# Designing a minibinder against flavin reductase

The target is flavin reductase from Actinomycetes.

Target sequence: MSAMAASPTATGPAPSAGTAGPDAAERRRFRRAAGRFPTGVTVVTATADGQPHGTTVNAFSTASMDPLMILVALGNDSRLREHALHSGSFAVTVLAAHQEADARHFADPARPPGAAGFAGRPWRTAGHARSPVLTEGVAAFDCSLAAAFPAGDHTVLLGRVERFDVLSDGPPLLFADSRLLPGP

Starting binder: GITREELERLKQRMKERFPELKRQFLEERERRGVKTPEQLEELIQEMRRHLFNVYKELSKEFKRLQGPPDYAKESELENTYVELNQEVDELARQ

Computed backbone of the complex, before any changes:
Amino acid sequence: MSAMAASPTATGPAPSAGTAGPDAAERRRFRRAAGRFPTGVTVVTATADGQPHGTTVNAFSTASMDPLMILVALGNDSRLREHALHSGSFAVTVLAAHQEADARHFADPARPPGAAGFAGRPWRTAGHARSPVLTEGVAAFDCSLAAAFPAGDHTVLLGRVERFDVLSDGPPLLFADSRLLPGP
Amino acid sequence: GITREELERLKQRMKERFPELKRQFLEERERRGVKTPEQLEELIQEMRRHLFNVYKELSKEFKRLQGPPDYAKESELENTYVELNQEVDELARQ
Repeated sequence: MSAMAASPTATGPAPSAGTAGPDAAERRRFRRAAGRFPTGVTVVTATADGQPHGTTVNAFSTASMDPLMILVALGNDSRLREHALHSGSFAVTVLAAHQEADARHFADPARPPGAAGFAGRPWRTAGHARSPVLTEGVAAFDCSLAAAFPAGDHTVLLGRVERFDVLSDGPPLLFADSRLLPGP
Repeated sequence: GITREELERLKQRMKERFPELKRQFLEERERRGVKTPEQLEELIQEMRRHLFNVYKELSKEFKRLQGPPDYAKESELENTYVELNQEVDELARQ
């Protein structure tokens, strides 16, 4: 889910001495609104010190056609964020409709670390990022890290696309209303 | 919050560390007699680890100094690191 805030500048009284962030009810309302925007689903991967890591991300977008760029937003406590910053690169697999199990696996905090986390599905190493690409996906992007932008409790990583592939013409996996759905 | 001067000192400390890391990389490449892409990649990973550790220390200091979040200044520090890490990519091509 994208972490982009669209709140206007407030003109009311100054907040009290404590930091006033959104409460749980406001966060629920925000997630519901954000969920009305369907996205694809990706697994973003990066490798640091020979250890790959992959995380399910729906906060993905193309960002530029010249140069070719994409972006992803990752939680600040994400191990993937640390790996991508450390290595200066990352890869993205856009998931196919039949990969709901992969989407759930790479979102599971209990998944095996390192290369063991990729066992049981076909994958190859992206040439630039040296990170897994799930070969049953519909598209892949192999990126160098071009810039990083803190965004509240997330960081936006801007990737320059070194290589990309259309892996399949089959339907993509979608995420809408907090649900995984097969795409058209 | 963090001042412009404090931010520039953090960025400068990172930039000053980089020539030393590069010198160490070049000396170690010669000493080991690096010949294969795998040997070069191992050495590049060592350099990235050292540079990343420098960045992590400075990022912690930035967070102590910033008070309320200052995303623009934090972005400057982070992107200084990203630019230096891109220079490591250039060494990997040589």

All structures and binding effects described here are predicted by computation rather than measured in a laboratory.

## 1. E6Q, Q45A, S75T

Would the E6Q/Q45A/S75T variant bind the target more weakly than the starting design, or more strongly?

Prediction: Much more strongly, most likely. Ser75, on binder helix 3, only grazes the target's Ala148–Pro150 strand, whereas threonine, with its extra methyl group, packs against Phe149. Binder position 6 makes no steady contact, and position 45 just brushes target Asp49. S75T is a plausible contributor, though it is not tested alone. All three mutations are carried forward.

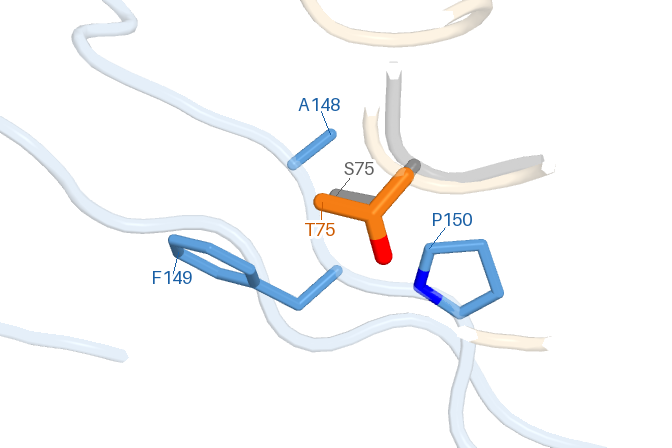
S75T beside target Ala148, Phe149 and Pro150, with the old side chain gray, the new one orange and target residues blue. These views use one predicted model apiece and draw its polar contacts as dashes; the description keeps to bonds found in a majority of the models.

## 2. E78S, N85Q, Q86N

Does the E78S/N85Q/Q86N variant gain or lose affinity compared with the best design so far?

Prediction: It loses a great deal. On binder helix 3, Ser78 trades a salt bridge with target Arg81 and packing on Pro150 for contacts with Ala148. Gln85 hydrogen-bonds to the target backbone at His86 but no longer at Leu85, and the shorter Asn86 loses the backbone bond to Leu145. The cost cannot be assigned to one mutation, and none is kept.

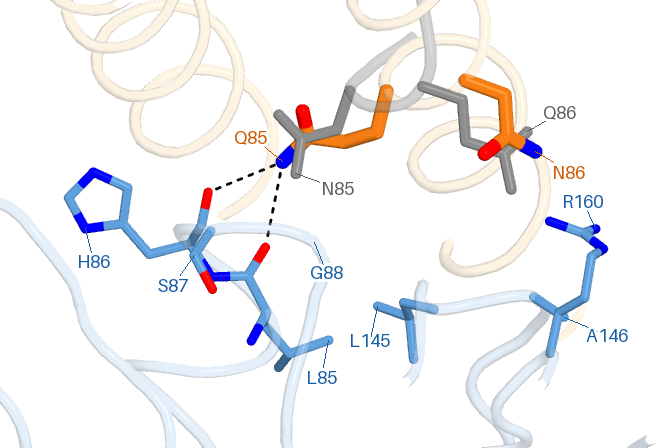
N85Q and Q86N near target Leu85, His86 and Leu145.

## 3. F52T

With F52T, does the binder become less sticky toward the target?

Prediction: Yes, far less sticky, and no reliable bound arrangement emerges. Phe52, on binder helix 2, rests against Glu82, Leu85 and His86 of a target helix. Threonine is probably too small and polar to replace that broad ring. Phe52 stays.

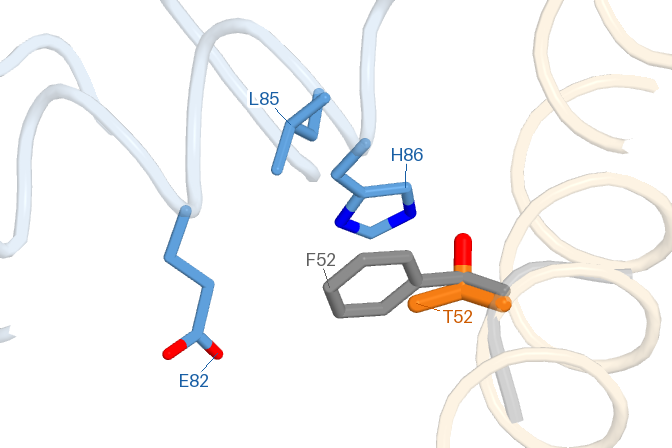
F52T laid onto the earlier design's pose, beside target Glu82, Leu85 and His86.

## 4. T75V, E78L, N79V, Y81L

Would the T75V/E78L/N79V/Y81L variant bind better or worse than the best design so far?

Prediction: Much worse, with no trustworthy model of the complex. All four positions on binder helix 3 become purely hydrophobic. Asn79 and Tyr81 normally hydrogen-bond to the target backbone at Ala148 and Leu85, respectively, which valine and leucine side chains cannot do. That may explain the loss, though the culprit is uncertain. The set is dropped.

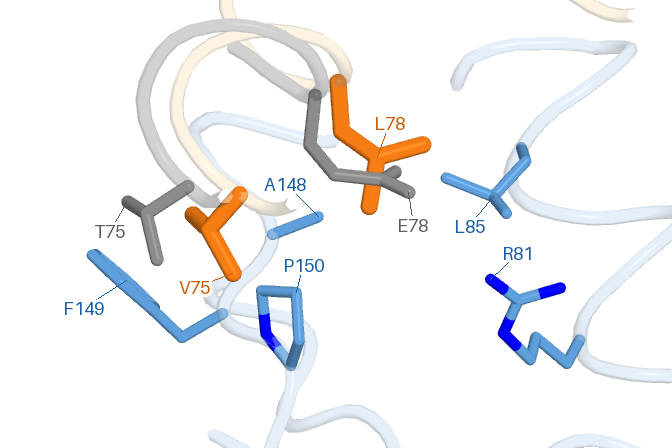
T75V and E78L laid onto the earlier design's pose, near target Arg81, Phe149 and Pro150.

## 5. E74Q

Does binding to the target get worse or better with E74Q?

Prediction: Much worse, most likely, and the binder's placement becomes uncertain. Glu74, on binder helix 3, packs against target Pro150. Glutamine is nearly the same shape but uncharged. Since Glu74 has no salt bridge with the target to lose, the contacts do not explain the result. Glu74 is retained.

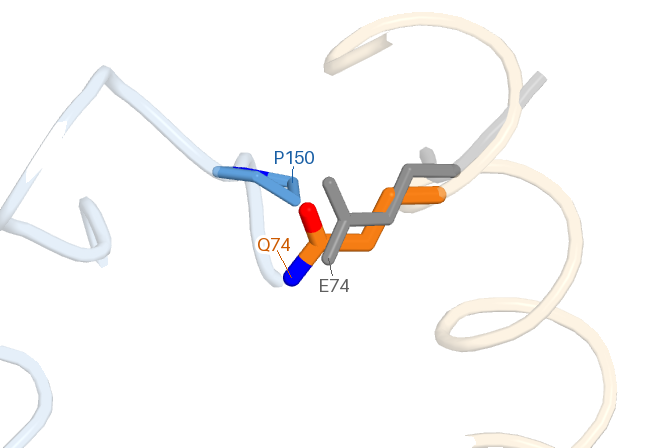
E74Q laid onto the earlier design's pose, next to target Pro150.

## 6. E78I

Would the E78I variant bind more weakly than the best design so far, or more strongly?

Prediction: More strongly, most likely. Binder Glu78 pairs with target Arg81 and touches Pro150. Isoleucine gives up the salt bridge but packs against Leu85, Ala148 and Pro150, spanning the target's helix and strand. Filling this nonpolar patch appears to be worth more than the charge pair, even though binder Asn85 also loses its bond to the target's Leu85 backbone. E78I is carried forward.

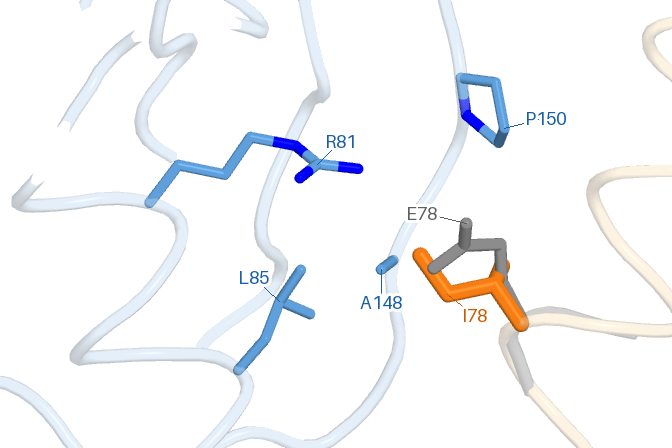
E78I among target Arg81, Leu85, Ala148 and Pro150.

## 7. L26E, L40K, S59A, D89S

Does the L26E/L40K/S59A/D89S variant gain or lose affinity compared with the best design so far?

Prediction: It gains affinity. These positions, spread across all three binder helices, make no steady target contact before or after, so contacts offer no explanation. Replacing two leucines with charged residues and adding helix-friendly alanine might suit the binder's own fold. All four are carried forward.

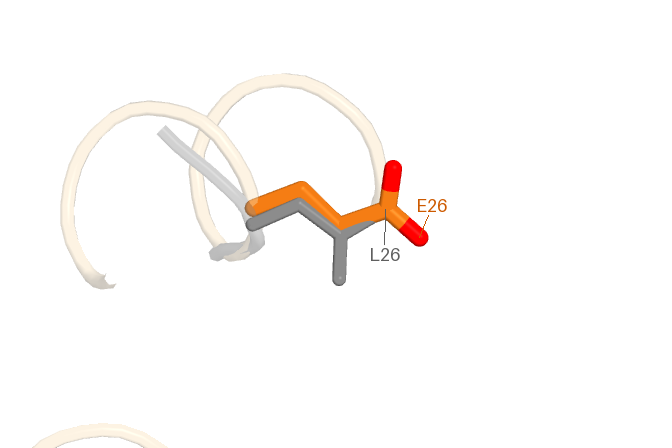
L26E, with no target residue close enough to be drawn.

## 8. N79D, Y81L, V82M, Q86F

With N79D/Y81L/V82M/Q86F, does the binder become less sticky toward the target?

Prediction: Yes, much less sticky. Binder Met82 covers target Leu145–Ala147, where valine packs only on Leu145. However, its neighbours Asp79, Leu81 and Phe86 all lose their hydrogen bonds to the target backbone, and binder Ile78 pulls away from target Leu85 and Ala148. The wider methionine contact apparently cannot offset these losses. None is kept.

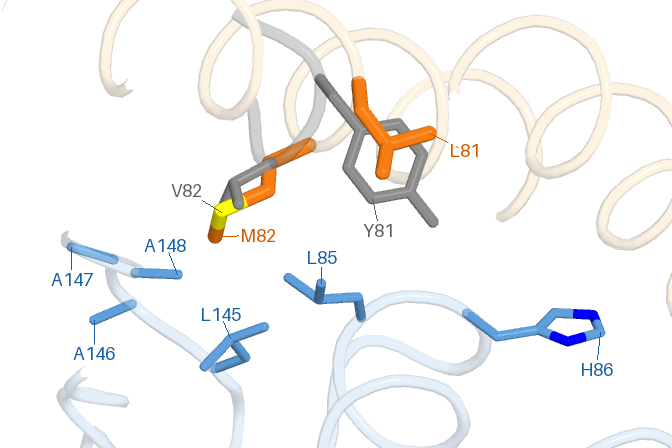
V82M and Y81L near target Leu85, His86 and Leu145–Ala148.

## 9. Y71K

Would the Y71K variant bind better or worse than the best design so far?

Prediction: Much worse. Tyr71, on binder helix 3, lies against target Pro150 and the loop residue Gly152. Lysine scarcely reaches either, and binder Ile78 also loses touch with Pro150. A flat ring probably suits this proline and glycine surface better than a flexible, charged chain. Tyr71 stays.

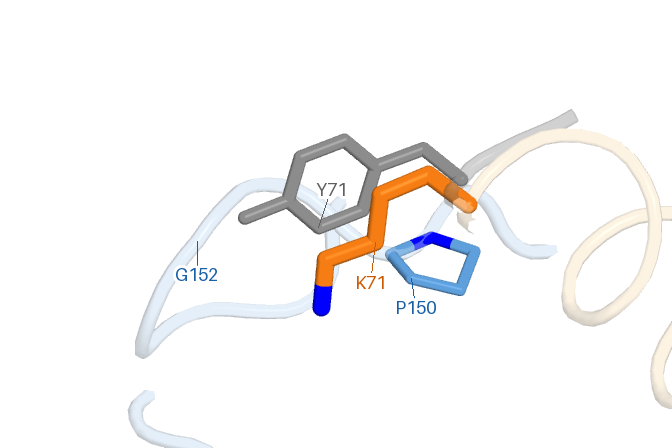
Y71K beside target Pro150 and Gly152.

## 10. R48K, Y71H, E74R, V82A

Does binding get worse or better with R48K/Y71H/E74R/V82A?

Prediction: Much worse, most likely, and no dependable complex is found. The mutations alter binder Arg48, which hydrogen-bonds to the target's Ser87 backbone, shrink the residues covering target Gly152 and Leu145, and reverse a charge beside Pro150. Any could matter, although binder positions 71 and 74 have each proved sensitive alone. The set is dropped.

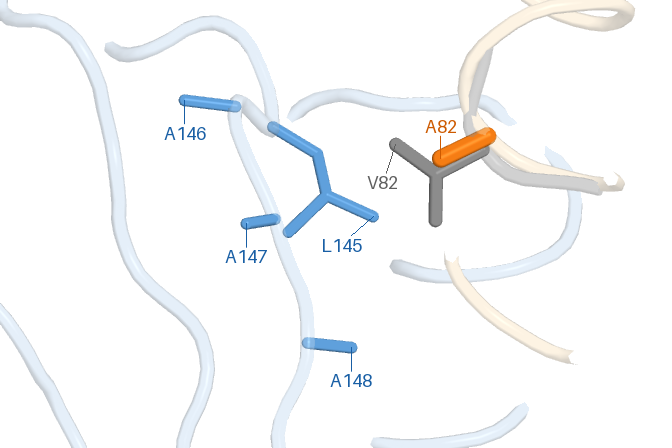
V82A laid onto the earlier design's pose, near target Leu145–Ala148.

## 11. N79L

Would the N79L variant bind more weakly than the best design so far, or more strongly?

Prediction: Far more weakly, most likely. Binder Leu79 still packs on target Ala147 but cannot make asparagine's hydrogen bond to the Ala148 backbone. Binder Ile78 and Val82 also lose their packing on target Leu85 and Leu145, respectively. The amide probably holds helix 3 in place along the strand, consistent with the predicted losses in variants containing Val79 or Asp79. Asn79 stays.

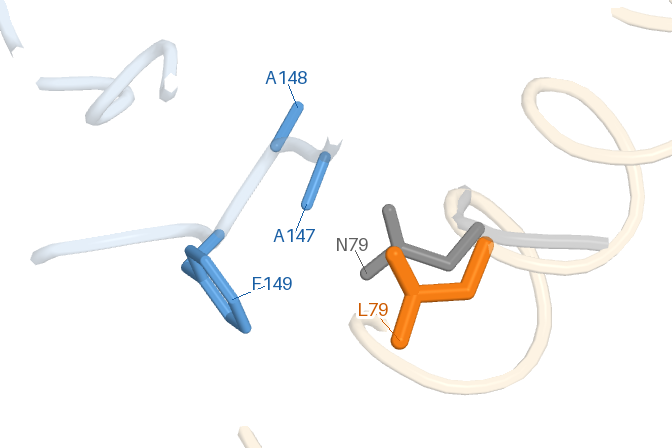
N79L beside target Ala147, Ala148 and Phe149.

## 12. Q86L

Does the Q86L variant gain or lose affinity compared with the best design so far?

Prediction: Neither; affinity is roughly conserved. Binder Gln86 hydrogen-bonds to the backbone of target Leu145, while leucine makes only glancing contact. This bond, toward the end of helix 3, seems dispensable, suggesting that its loss alone does not explain variants 2 and 8. Gln86 is retained.

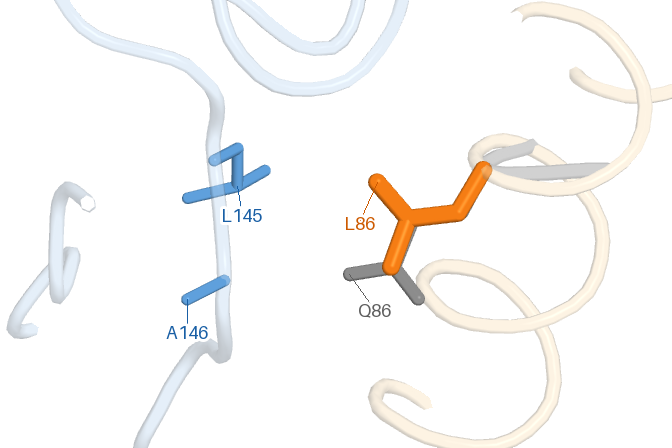
Q86L beside target Leu145 and Ala146.

## 13. Q39E, R48F, E74Q, N85R

With Q39E/R48F/E74Q/N85R, does the binder become less sticky toward the target?

Prediction: Yes, less sticky. Binder Arg85 adds a backbone bond to target Ser87 and packs along His86–Gly88, but Phe48 loses arginine's bond to Ser87, and Ile78 slips off Pro150. Binder position 39 makes no steady contact. Gln74 still packs on target Pro150 here, so glutamine can fit in this setting, and the separate effects remain unresolved. None is kept.

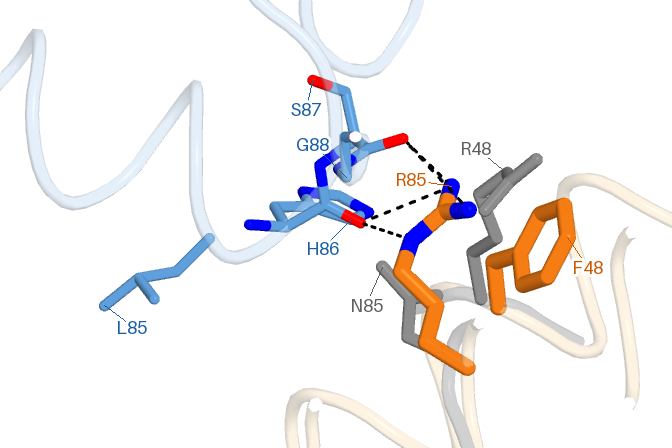
N85R and R48F near target Leu85–Gly88.

## 14. R48F, F52M, Y71G

Would the R48F/F52M/Y71G variant bind better or worse than the best design so far?

Prediction: Much worse, with no convincing bound structure. The binder gives up the arginine that bonds to target Ser87, the ring against the target helix and the ring over Pro150 and Gly152. The result fits the sensitivity of binder positions 52 and 71, but says little about methionine alone. The set is dropped.

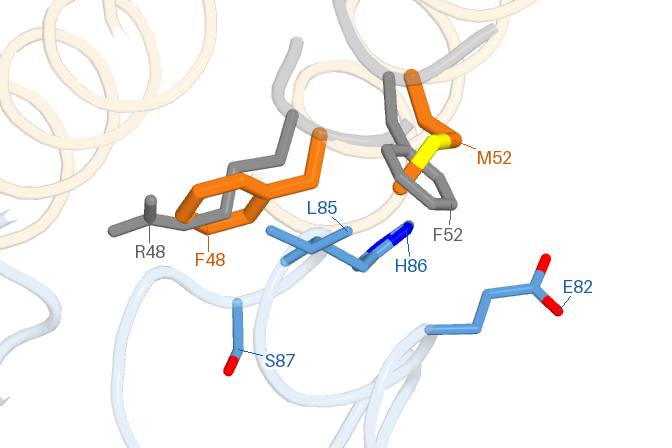
F52M and R48F laid onto the earlier design's pose, near target Glu82, Leu85, His86 and Ser87.

## 15. Q24R, A72P, T75S, L77F

Does binding get worse or better with Q24R/A72P/T75S/L77F?

Prediction: Most likely neither. Binder positions 24, 72 and 77 make no steady target contact. Ser75 loosens the packing on target Phe149, and binder Ile78 loses its packing too, so the contacts do not explain the unchanged outcome. This cautions against crediting Thr75 alone for variant 1. None is kept.

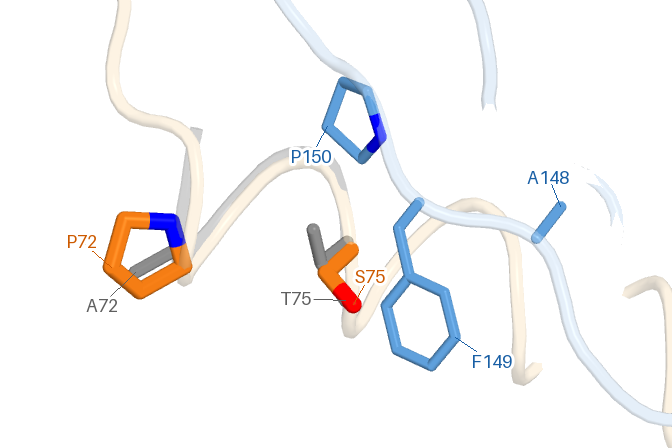
T75S and A72P near target Ala148, Phe149 and Pro150.

## What this target wants from a binder

The best design overall is variant 7, which is predicted to bind far better than the start. It carries E6Q, L26E, L40K, Q45A, S59A, S75T, E78I and D89S.

Final binder: GITREQLERLKQRMKERFPELKRQFEEERERRGVKTPEQKEELIAEMRRHLFNVYKELAKEFKRLQGPPDYAKETELINTYVELNQEVSELARQ

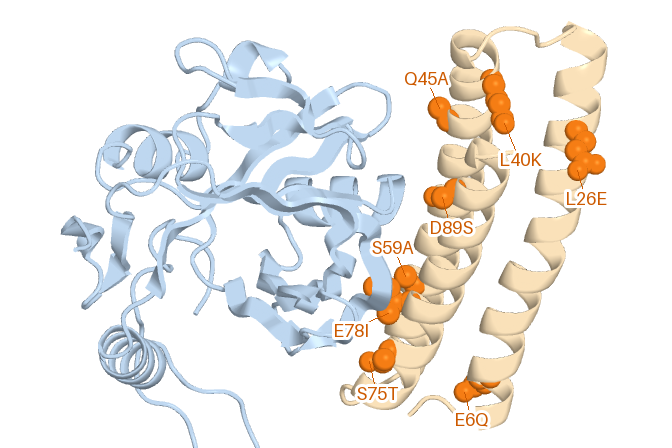
The final complex, with the target pale blue, the binder pale orange and side chains that differ from the start as orange spheres.

The predictions favor a binder that covers both the target's Glu82–Ser87 helix and its Leu145–Pro150 strand. Single mutations support aromatic rings at binder positions 52 and 71, hydrophobic isoleucine at 78, asparagine's amide at 79 and, for unclear reasons, glutamate at 74.

Less firmly, they favor the binder's Thr75 and Val82 for packing on the strand, and its Arg48, Tyr81 and Asn85 for hydrogen bonds to the target helix's backbone. Binder Arg49 and Lys56 add modelled salt bridges to target Asp49 and Glu82, though neither is varied. Binder position 86 tolerates leucine.

The predictions argue against removing either key ring or making helix 3 uniformly hydrophobic. Nonpolar bulk is favored at binder position 78, while the very next residue is best left able to hydrogen-bond to the target's backbone.